The target was an element excision factor XisI family protein from an unclassified *Hymenobacter*; the sequence used may be only one domain of it. The family takes its name from a protein involved in excising a DNA element in cyanobacteria.

Target sequence: MEPLATWQQAIRSVLTLPPTAAYAVPELREVLLEDVTHNRFLVVRTGWFNGQNFYAVIQDVELRDGYVWIHRNNTEHDLSEELTEAGIAAEKIVLATLAPEQRLAS

The site combined an exposed strand surface with nearby loops. Its greasy part was built from target residues such as V25, F49, F54, A56 and I58. Around that lay charged residues: E30, E76, E82 and E85 were acidic, R45 and R72 basic. H77 sat in a loop beside the acidic group, and A21, A22 and Y23 formed another edge.

The binder was a 91-residue minibinder that met this site mostly with its strands.

Starting design: MKIKEIVEKIKNGEMSLEFLALEGGALYSAVVYERRGKIYAALYKFSKNDVEVVAMVKLKSDEKAEKFVEKLLGLKEYTKEKFLKIIKEFQ

Modelled complex:
Amino acid sequence: MEPLATWQQAIRSVLTLPPTAAYAVPELREVLLEDVTHNRFLVVRTGWFNGQNFYAVIQDVELRDGYVWIHRNNTEHDLSEELTEAGIAAEKIVLATLAPEQRLAS
Amino acid sequence: MKIKEIVEKIKNGEMSLEFLALEGGALYSAVVYERRGKIYAALYKFSKNDVEVVAMVKLKSDEKAEKFVEKLLGLKEYTKEKFLKIIKEFQ
Repeated sequence: MEPLATWQQAIRSVLTLPPTAAYAVPELREVLLEDVTHNRFLVVRTGWFNGQNFYAVIQDVELRDGYVWIHRNNTEHDLSEELTEAGIAAEKIVLATLAPEQRLAS
Repeated sequence: MKIKEIVEKIKNGEMSLEFLALEGGALYSAVVYERRGKIYAALYKFSKNDVEVVAMVKLKSDEKAEKFVEKLLGLKEYTKEKFLKIIKEFQ
């Protein structure tokens, strides 16, 4: 089993985003939030545009019980594939949004 | 900044571009960005407490990325429909 810190770094490397767009509105930010105690990693978009407040979780990943749980991936990118490329074995990656009975066949 | 320079910075992970349109209480974000060595364009819809991907395209060459960026920069008005039209043109 690989060290916990190695898996945390792999997750960070996949979820880290490039610097914000040159045309971005500074009041809208996208940030990686990490709870190292509970090993939960969130990419959120938050802020204001034209008098309206927006708050959305883009990606949500949890390291628990020797598995990487994908709770949310509202992107067109295959997060499982990216995590595998970053060194996490595919059989250790679980789509948390599948009902528990759906995971049994895997 | 020249279009070629913009695309070079995107390709190198130094920046991304974002264009915004607010329609019907939803924020539509057209973004051009680099991810794991490739250039993409995507249209996101942000509503109340949610986000969904409306469309995406991989821009497989510098020339395609430059043309895509040129079309976005040339828009006189930012709308969901105009963003989507450009993305679909490059799919």

In the starting model, the binder's L20, L22, L27 and F46 covered the greasy surface. Its E18 paired with target R45, D50 with R72, R35 with E82 and R36 with E85, while Y33 and Y40 lay against H77. Every structure here, and every call of better or worse, came from computation and has not been checked by measurement.

In each round, one or two mutations were made in the template, meaning the best design so far. The starting design was the first template.

### Round 1: R to Q at position 35

If R to Q at position 35 is tested, it should come out behind the template, so R35 was kept. This strand residue packed on target H77 and formed a salt bridge with E82. The modelled Q35 still packed on H77 and hydrogen-bonded to both residues, but it carried no charge. Losing the charge attraction to E82 probably cost more than the new hydrogen bonds returned.

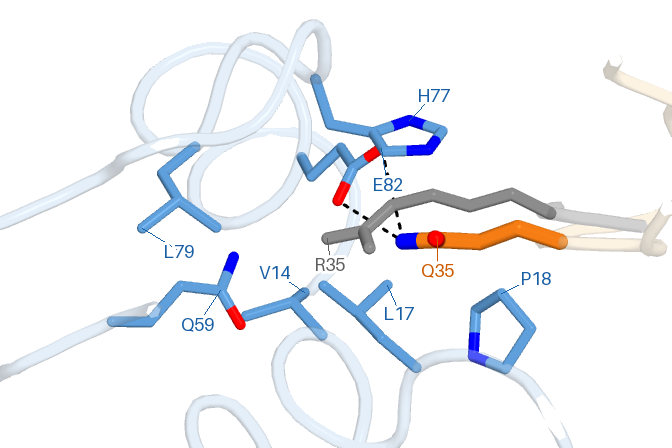
R to Q at position 35, with the old side chain in gray, the new one in orange and target residues, including H77 and E82, in blue. In every panel, a dashed line is a polar contact in that particular model; the text counts only contacts that most of the models share.

### Round 2: Y to E at position 33 and K to Q at position 48

According to the structural model, this pair of mutations decreases binding to the target, and the template was unchanged. Y33, on a binder strand, packed on H77 and hydrogen-bonded to it. K48, in a loop, made only slight contact with target Y55. Neither new side chain could be placed reliably. One likely problem is that E33 gave up an aromatic ring and brought negative charge near target E76, though the pair was not separated.

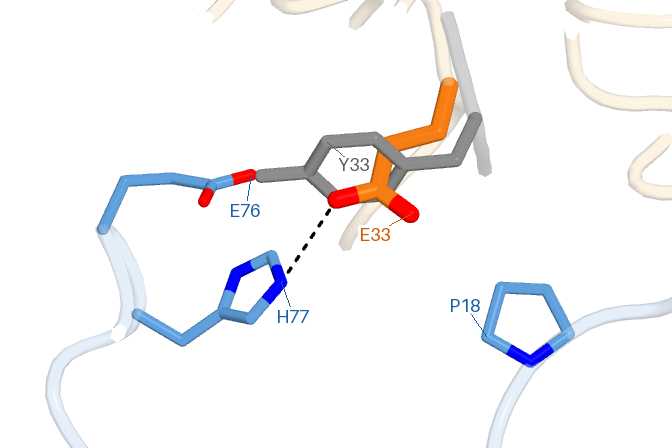
Y to E at position 33, shown with target residues P18, E76 and H77.

### Round 3: F to G at position 46

Per the run, F to G at position 46 appears to compromise binding, and F46 stayed. The phenylalanine sat on a strand and packed on target R45, A56 and I58. Glycine has no side chain to replace that contact, and the model gave no trustworthy placement for it. The likely cost was an uncovered greasy patch around A56 and I58.

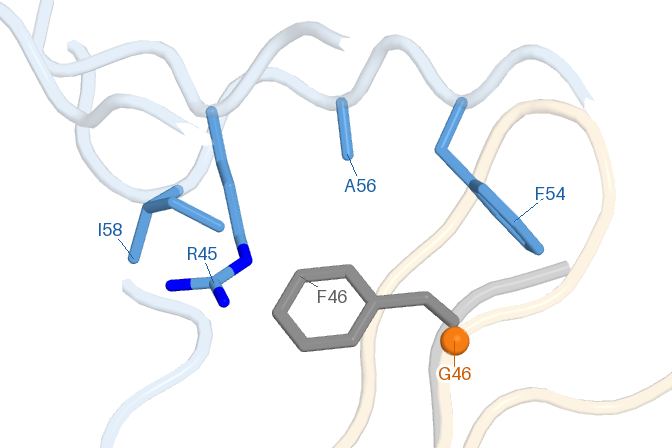
F to G at position 46, shown with target residues R45, F54, A56 and I58.

### Round 4: E to W at position 18 and R to V at position 35

If this pair is tested, it should come out well behind the template, which was therefore retained. Both positions lay on strands and both held salt bridges: E18 with target R45, and R35 with target E82. Neither replacement had a dependable modelled position. Tryptophan and valine are both uncharged, so the loss of two charge pairs is a reasonable explanation, but the round could not show which mutation did more harm.

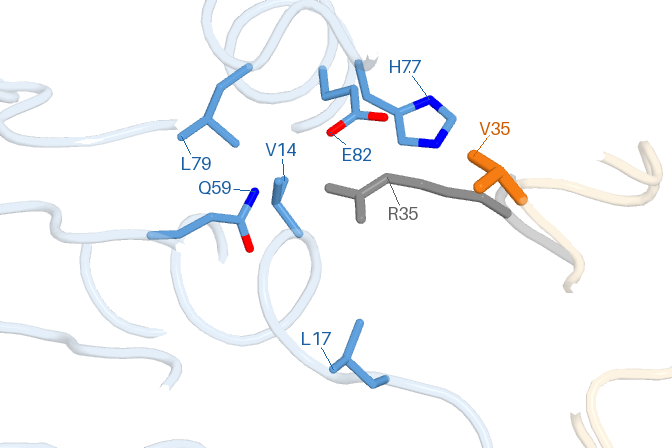
R to V at position 35, laid onto the earlier design's pose, with target residues V14, H77 and E82 among those drawn.

### Round 5: Y to S at position 33

According to the structural model, Y to S at position 33 decreases binding to the target, so the tyrosine remained. Y33 had both packed on H77 and hydrogen-bonded to it. Serine keeps a hydroxyl but is much smaller and has no ring, and its contacts could not be read with confidence. The loss of the aromatic surface beside H77 is the probable reason.

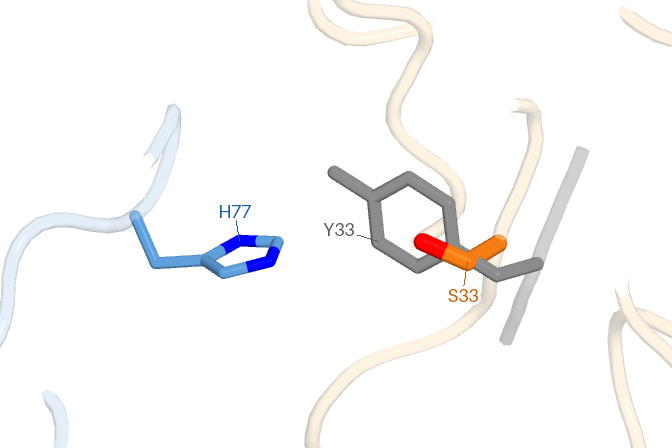
Y to S at position 33, shown with target residue H77.

### Round 6: L to M at position 17

Per the run, L to M at position 17 appears to be neutral, and the template was not replaced. L17 began a binder strand and packed on target Y23; the modelled M17 did the same. Both side chains are greasy and similar in size, which probably explains the tie.

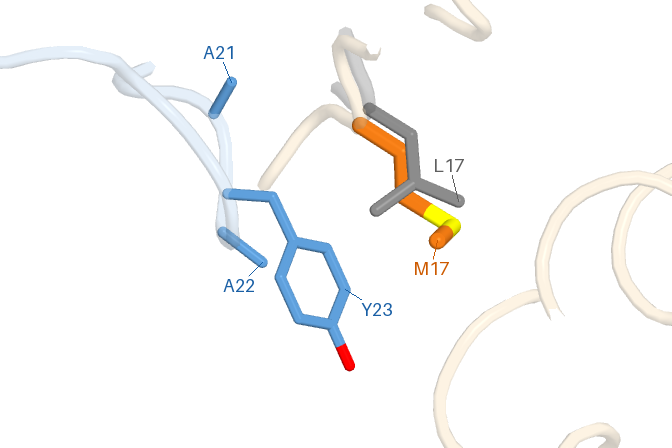
L to M at position 17, shown with target residues A21, A22 and Y23.

### Round 7: S to W at position 16 and M to K at position 56

If this pair is tested, it should come out behind the template, and neither mutation was carried forward. S16, in a loop, used its backbone to hydrogen-bond with the backbone of target A21 and A22. M56, on a strand, packed on target E76. Neither W16 nor K56 settled into a reliable position. A bulky tryptophan may have disturbed the close backbone pairing, but the two effects were not separated.

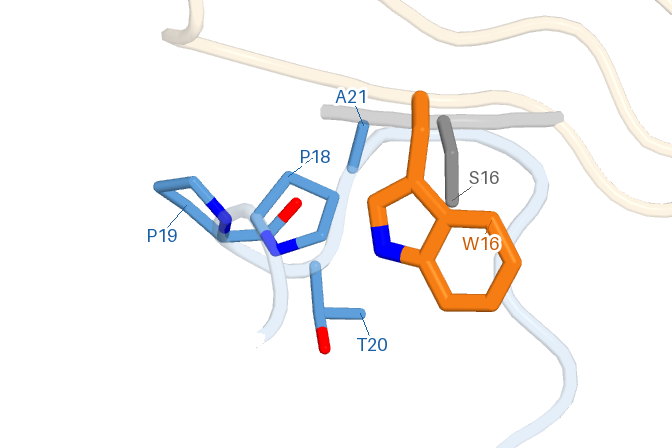
S to W at position 16, shown with target residues P18, P19, T20 and A21.

### Round 8: L to V at position 73

According to the structural model, L to V at position 73 leaves binding to the target essentially unaffected, and L73 was kept. This residue lay on a binder helix and packed on target Y23, as did the valine. Valine is smaller but still greasy, which was apparently enough here.

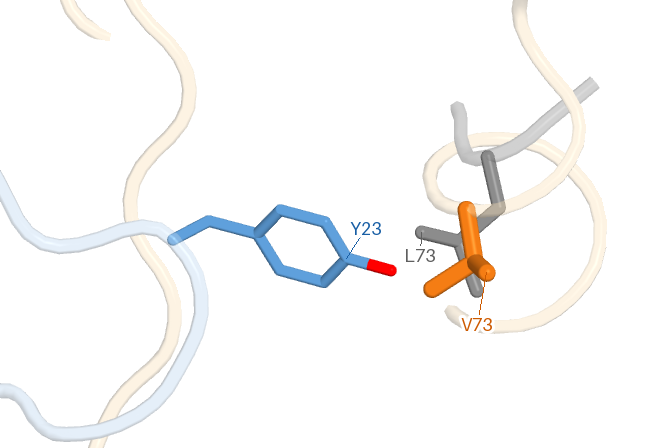
L to V at position 73, shown with target residue Y23.

### Round 9: V to K at position 31

Per the run, V to K at position 31 appears to boost binding, and the mutant became the new template. V31 sat on a strand without any steady contact with the target. K31 formed a salt bridge with target E30, although it also came near the like-charged R45. The backbone of K48 gained a hydrogen bond with the backbone of Y55 as well. The attraction to E30 probably outweighed the repulsion from R45.

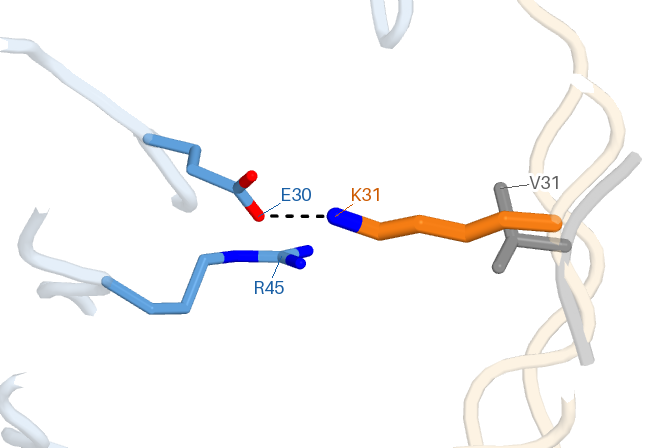
V to K at position 31, shown with target residues E30 and R45.

### Round 10: Y to R at position 44 and S to T at position 47

If this pair is tested, it should come out ahead of the template, and both mutations were carried forward. On the same binder strand, Y44 had only grazed target N74 and T75, while R44 formed a salt bridge with E76. Position 47 touched F54 only lightly before and after. Elsewhere, Y33 gained a hydrogen bond to E76 and R35 gained one to the backbone of V14, while M56 lost its packing on H77. The new charge pair with E76 is the likeliest source of the gain, though S to T was never tried alone.

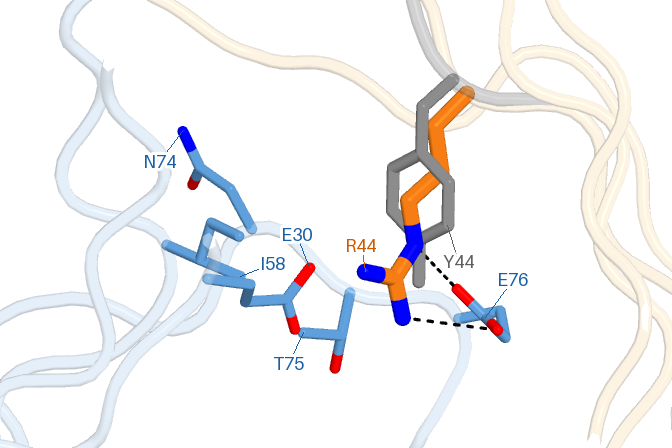
Y to R at position 44, with target residues N74, T75 and E76 among those drawn.

### Round 11: R to K at position 35 and F to L at position 68

According to the structural model, this pair increases binding to the target, and it entered the template. K35 kept every contact R35 had made: the hydrogen bond to the backbone of V14, the packing on H77 and the salt bridge with E82. Position 68, on a helix, had no steady target contact with either residue. The contacts therefore do not explain the gain, and it cannot be assigned to one mutation. They do show that lysine could fill the role of arginine at position 35.

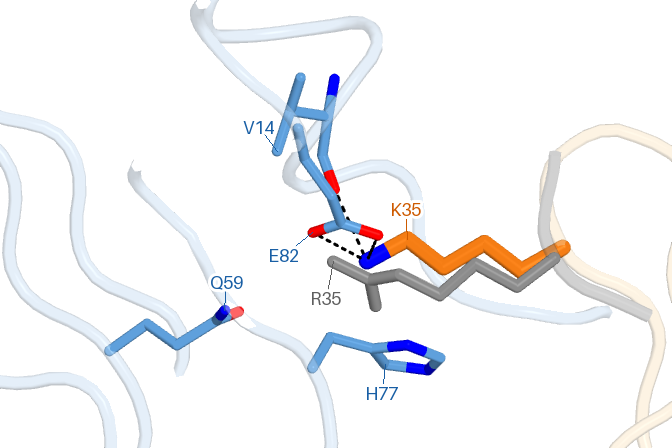
R to K at position 35, shown with target residues V14, Q59, H77 and E82.

### Round 12: A to L at position 42 and F to L at position 46

Per the run, this pair appears to compromise binding severely, and the template stood. A42, on a strand, had packed on target E76; L42 made no steady contact. L46 still packed on R45 but lost A56 and I58. R44 also switched its salt bridge from E76 to E30, closer to R45, and Y33 lost its hydrogen bond to E76. The smaller, non-aromatic L46 probably covered the greasy patch less well, but the share due to L42 is unknown.

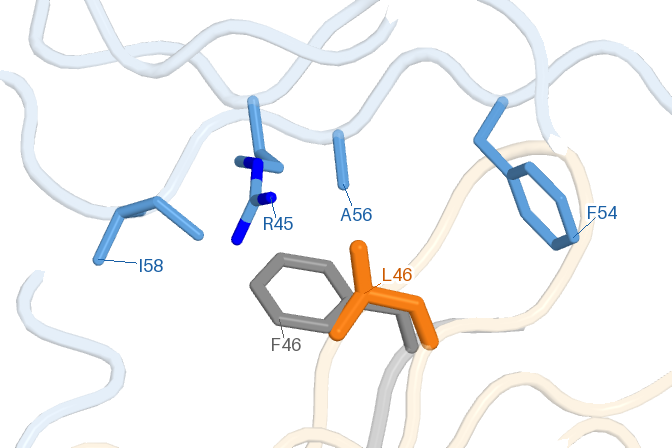
F to L at position 46, shown with target residues R45, F54, A56 and I58.

### Round 13: A to E at position 42 and K to I at position 48

If this pair is tested, it should come out behind the template, which was left as it was. E42 kept only a faint contact with target E76, while I48 preserved the backbone hydrogen bond with Y55. R44 again left E76 for E30, and Y33 lost its hydrogen bond to E76. R36 gained a salt bridge with target E81. Placing a negative charge at position 42, near E76, was probably unfavorable, though I48 may also have contributed.

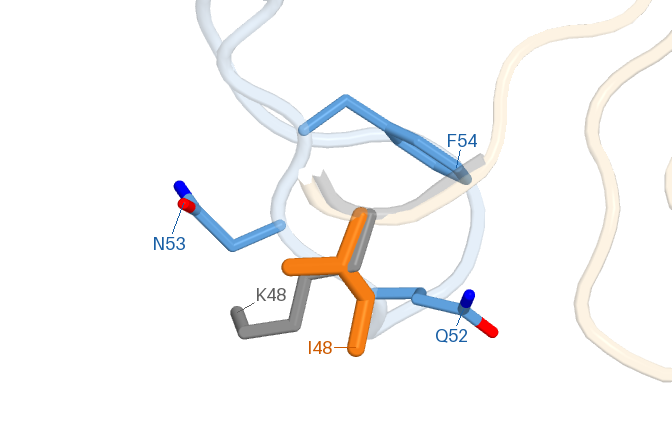
K to I at position 48, shown with target residues Q52, N53 and F54.

### Round 14: E to D at position 14

According to the structural model, E to D at position 14 leaves binding to the target about the same, so E14 was retained. This loop residue touched target P19 only faintly, and so did the aspartate. With the charge unchanged and so little contact at stake, a tie is unsurprising.

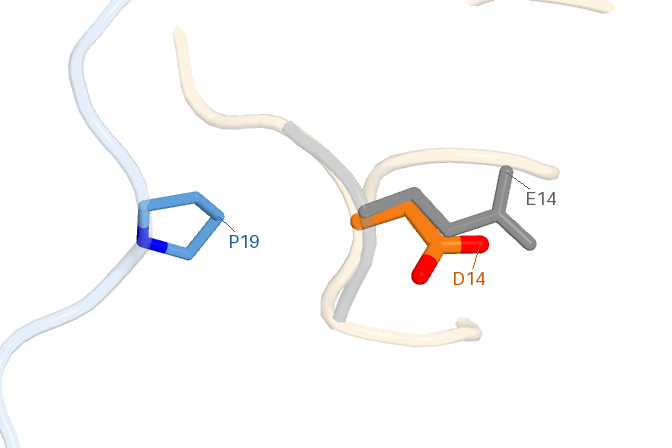
E to D at position 14, shown with target residue P19.

### Round 15: L to I at position 27 and K to N at position 31

Per the run, this pair appears to compromise binding badly, and both original residues stayed. L27 had packed on target F49 and F54; I27 held F49 and touched L28 but lost F54. N31 made no steady contact, so the salt bridge with E30 disappeared. L22 also lost Q52, and F46 lost A56. Removing the charge at position 31 probably contributed, but the pair does not reveal how much.

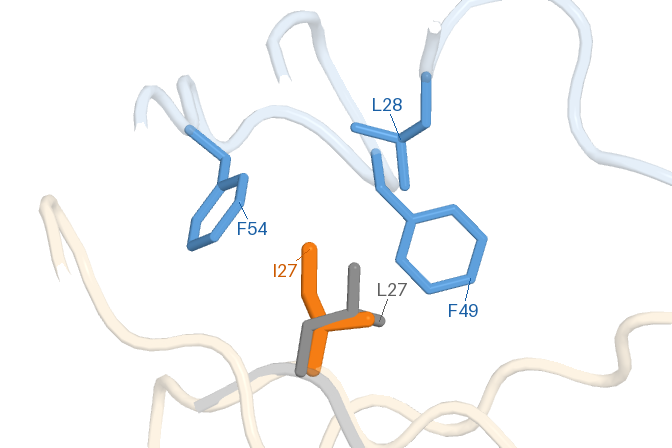
L to I at position 27, shown with target residues L28, F49 and F54.

### Round 16: K to R at position 31 and N to Q at position 49

If this pair is tested, it should come out about level with the template, which was not replaced. R31 kept the salt bridge with target E30 while lying near the like-charged R45. Position 49, in a loop, brushed Y55 and A56 with either residue, and R44 gained packing on T75. Keeping a positive charge opposite E30 probably accounts for the similar result.

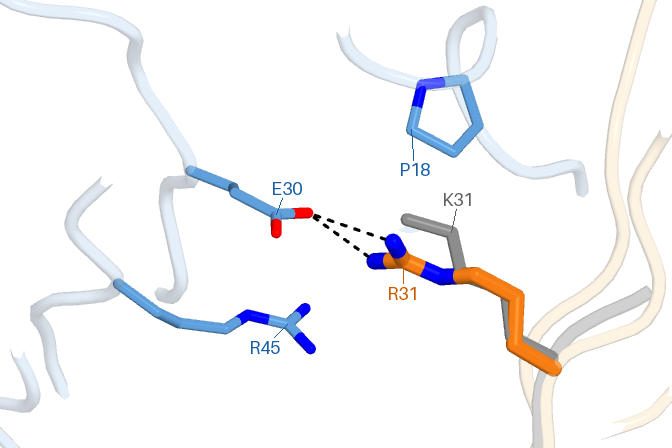
K to R at position 31, shown with target residues P18, E30 and R45.

### Round 17: Y to F at position 28

According to the structural model, Y to F at position 28 leaves binding to the target largely unaffected, and Y28 remained. Although on a strand, this position had no steady target contact before or after. Losing the hydroxyl therefore removed nothing visible from the interface.

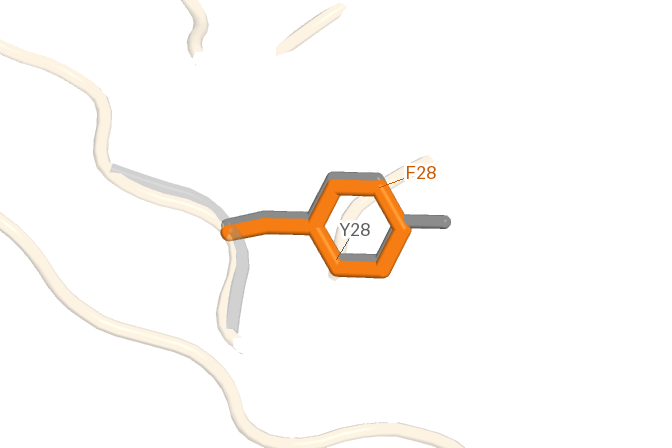
Y to F at position 28, with no target residue close enough to be drawn.

### Round 18: Y to I at position 33 and A to R at position 42

Per the run, this pair appears to compromise binding, and the template held. Y33 had packed on target P18 and H77 and hydrogen-bonded to E76 and H77. I33 kept only P18. R42 packed on E76 and added a salt bridge with it, yet the pair still fell behind. The likely reason is that isoleucine could replace neither the ring nor the hydrogen bonds of Y33.

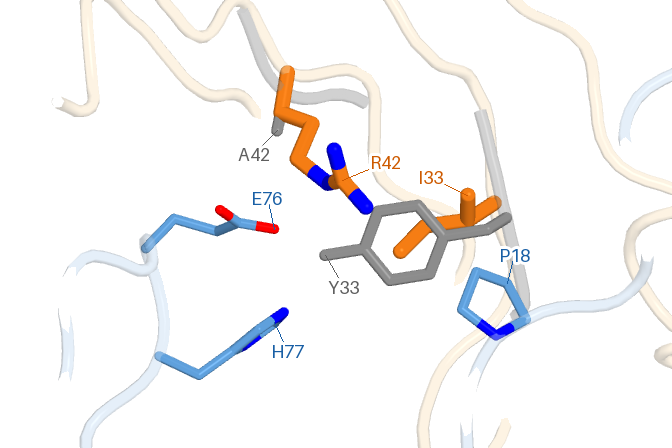
Y to I at position 33 and A to R at position 42, shown with target residues P18, E76 and H77.

### Round 19: L to A at position 22 and K to I at position 48

If this pair is tested, it should come out behind the template, and neither mutation was adopted. L22, on a strand, had packed on target F49, Q52 and F54. A22 kept F49 and touched N50 but lost the other two. I48 again preserved the backbone hydrogen bond with Y55. The smaller alanine probably left greasy surface uncovered, though the effect of I48 was not isolated.

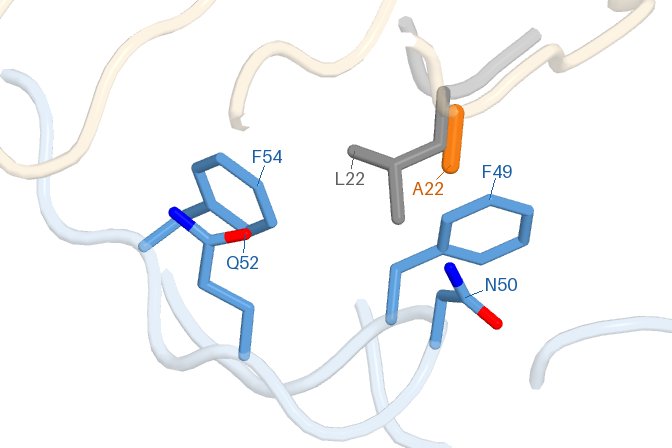
L to A at position 22, shown with target residues F49, N50, Q52 and F54.

### The final design

The best design was the template from round 11, predicted to be far better than the start. It carried K31, K35, R44, T47 and L68.

Final design: MKIKEIVEKIKNGEMSLEFLALEGGALYSAKVYEKRGKIYAALRKFTKNDVEVVAMVKLKSDEKAEKLVEKLLGLKEYTKEKFLKIIKEFQ

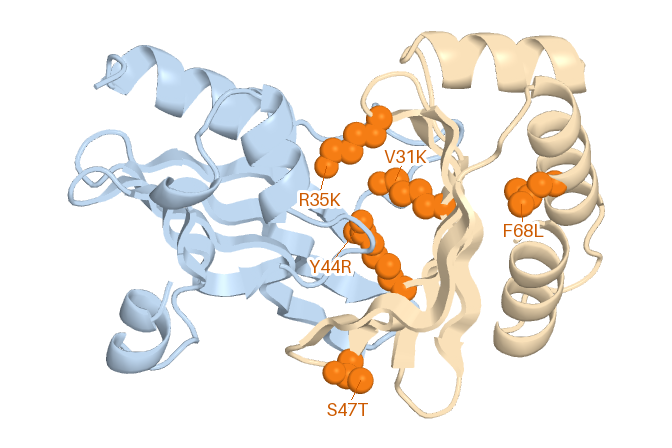
The whole final complex, with the target in pale blue, the binder in pale orange and the side chains that differ from the start as orange spheres.

### What this target wants from a binder

The predictions favor a greasy strand face edged with well-placed charges. At position 46, they favor phenylalanine against A56 and I58: glycine lost alone, and leucine lost in a pair. Leucines at 20, 22 and 27 covered the surface around F49. Trimming 22 or reshaping 27 belonged to losing pairs, so the case for those two is softer, and position 20 was not tested.

The target's acidic residues favor positive partners. Lysine at 31 met E30, and arginine there did about as well in a pair. Position 35 favored lysine or arginine opposite E82, while uncharged replacements fell behind. Arginine at 44 suited E76. Where the target is basic, E18 faced R45 and D50 faced R72, but neither pairing was tested on its own.

Tyrosine was favored at 33, where it combined packing with hydrogen bonds near H77 and E76; glutamate, serine and isoleucine all came with losses. Position 42 is best left as alanine for now: leucine, glutamate and arginine each appeared in a losing pair, even though arginine gained a salt bridge. That is a reminder that an added contact need not improve the whole interface.

Positions 14, 17, 28 and 73 tolerated similar residues, so they offer freedom but little sign of gain. The main things to avoid are lost charge opposite E30 or E82, negative charge near E76, and a shrunken side chain over the greasy patch.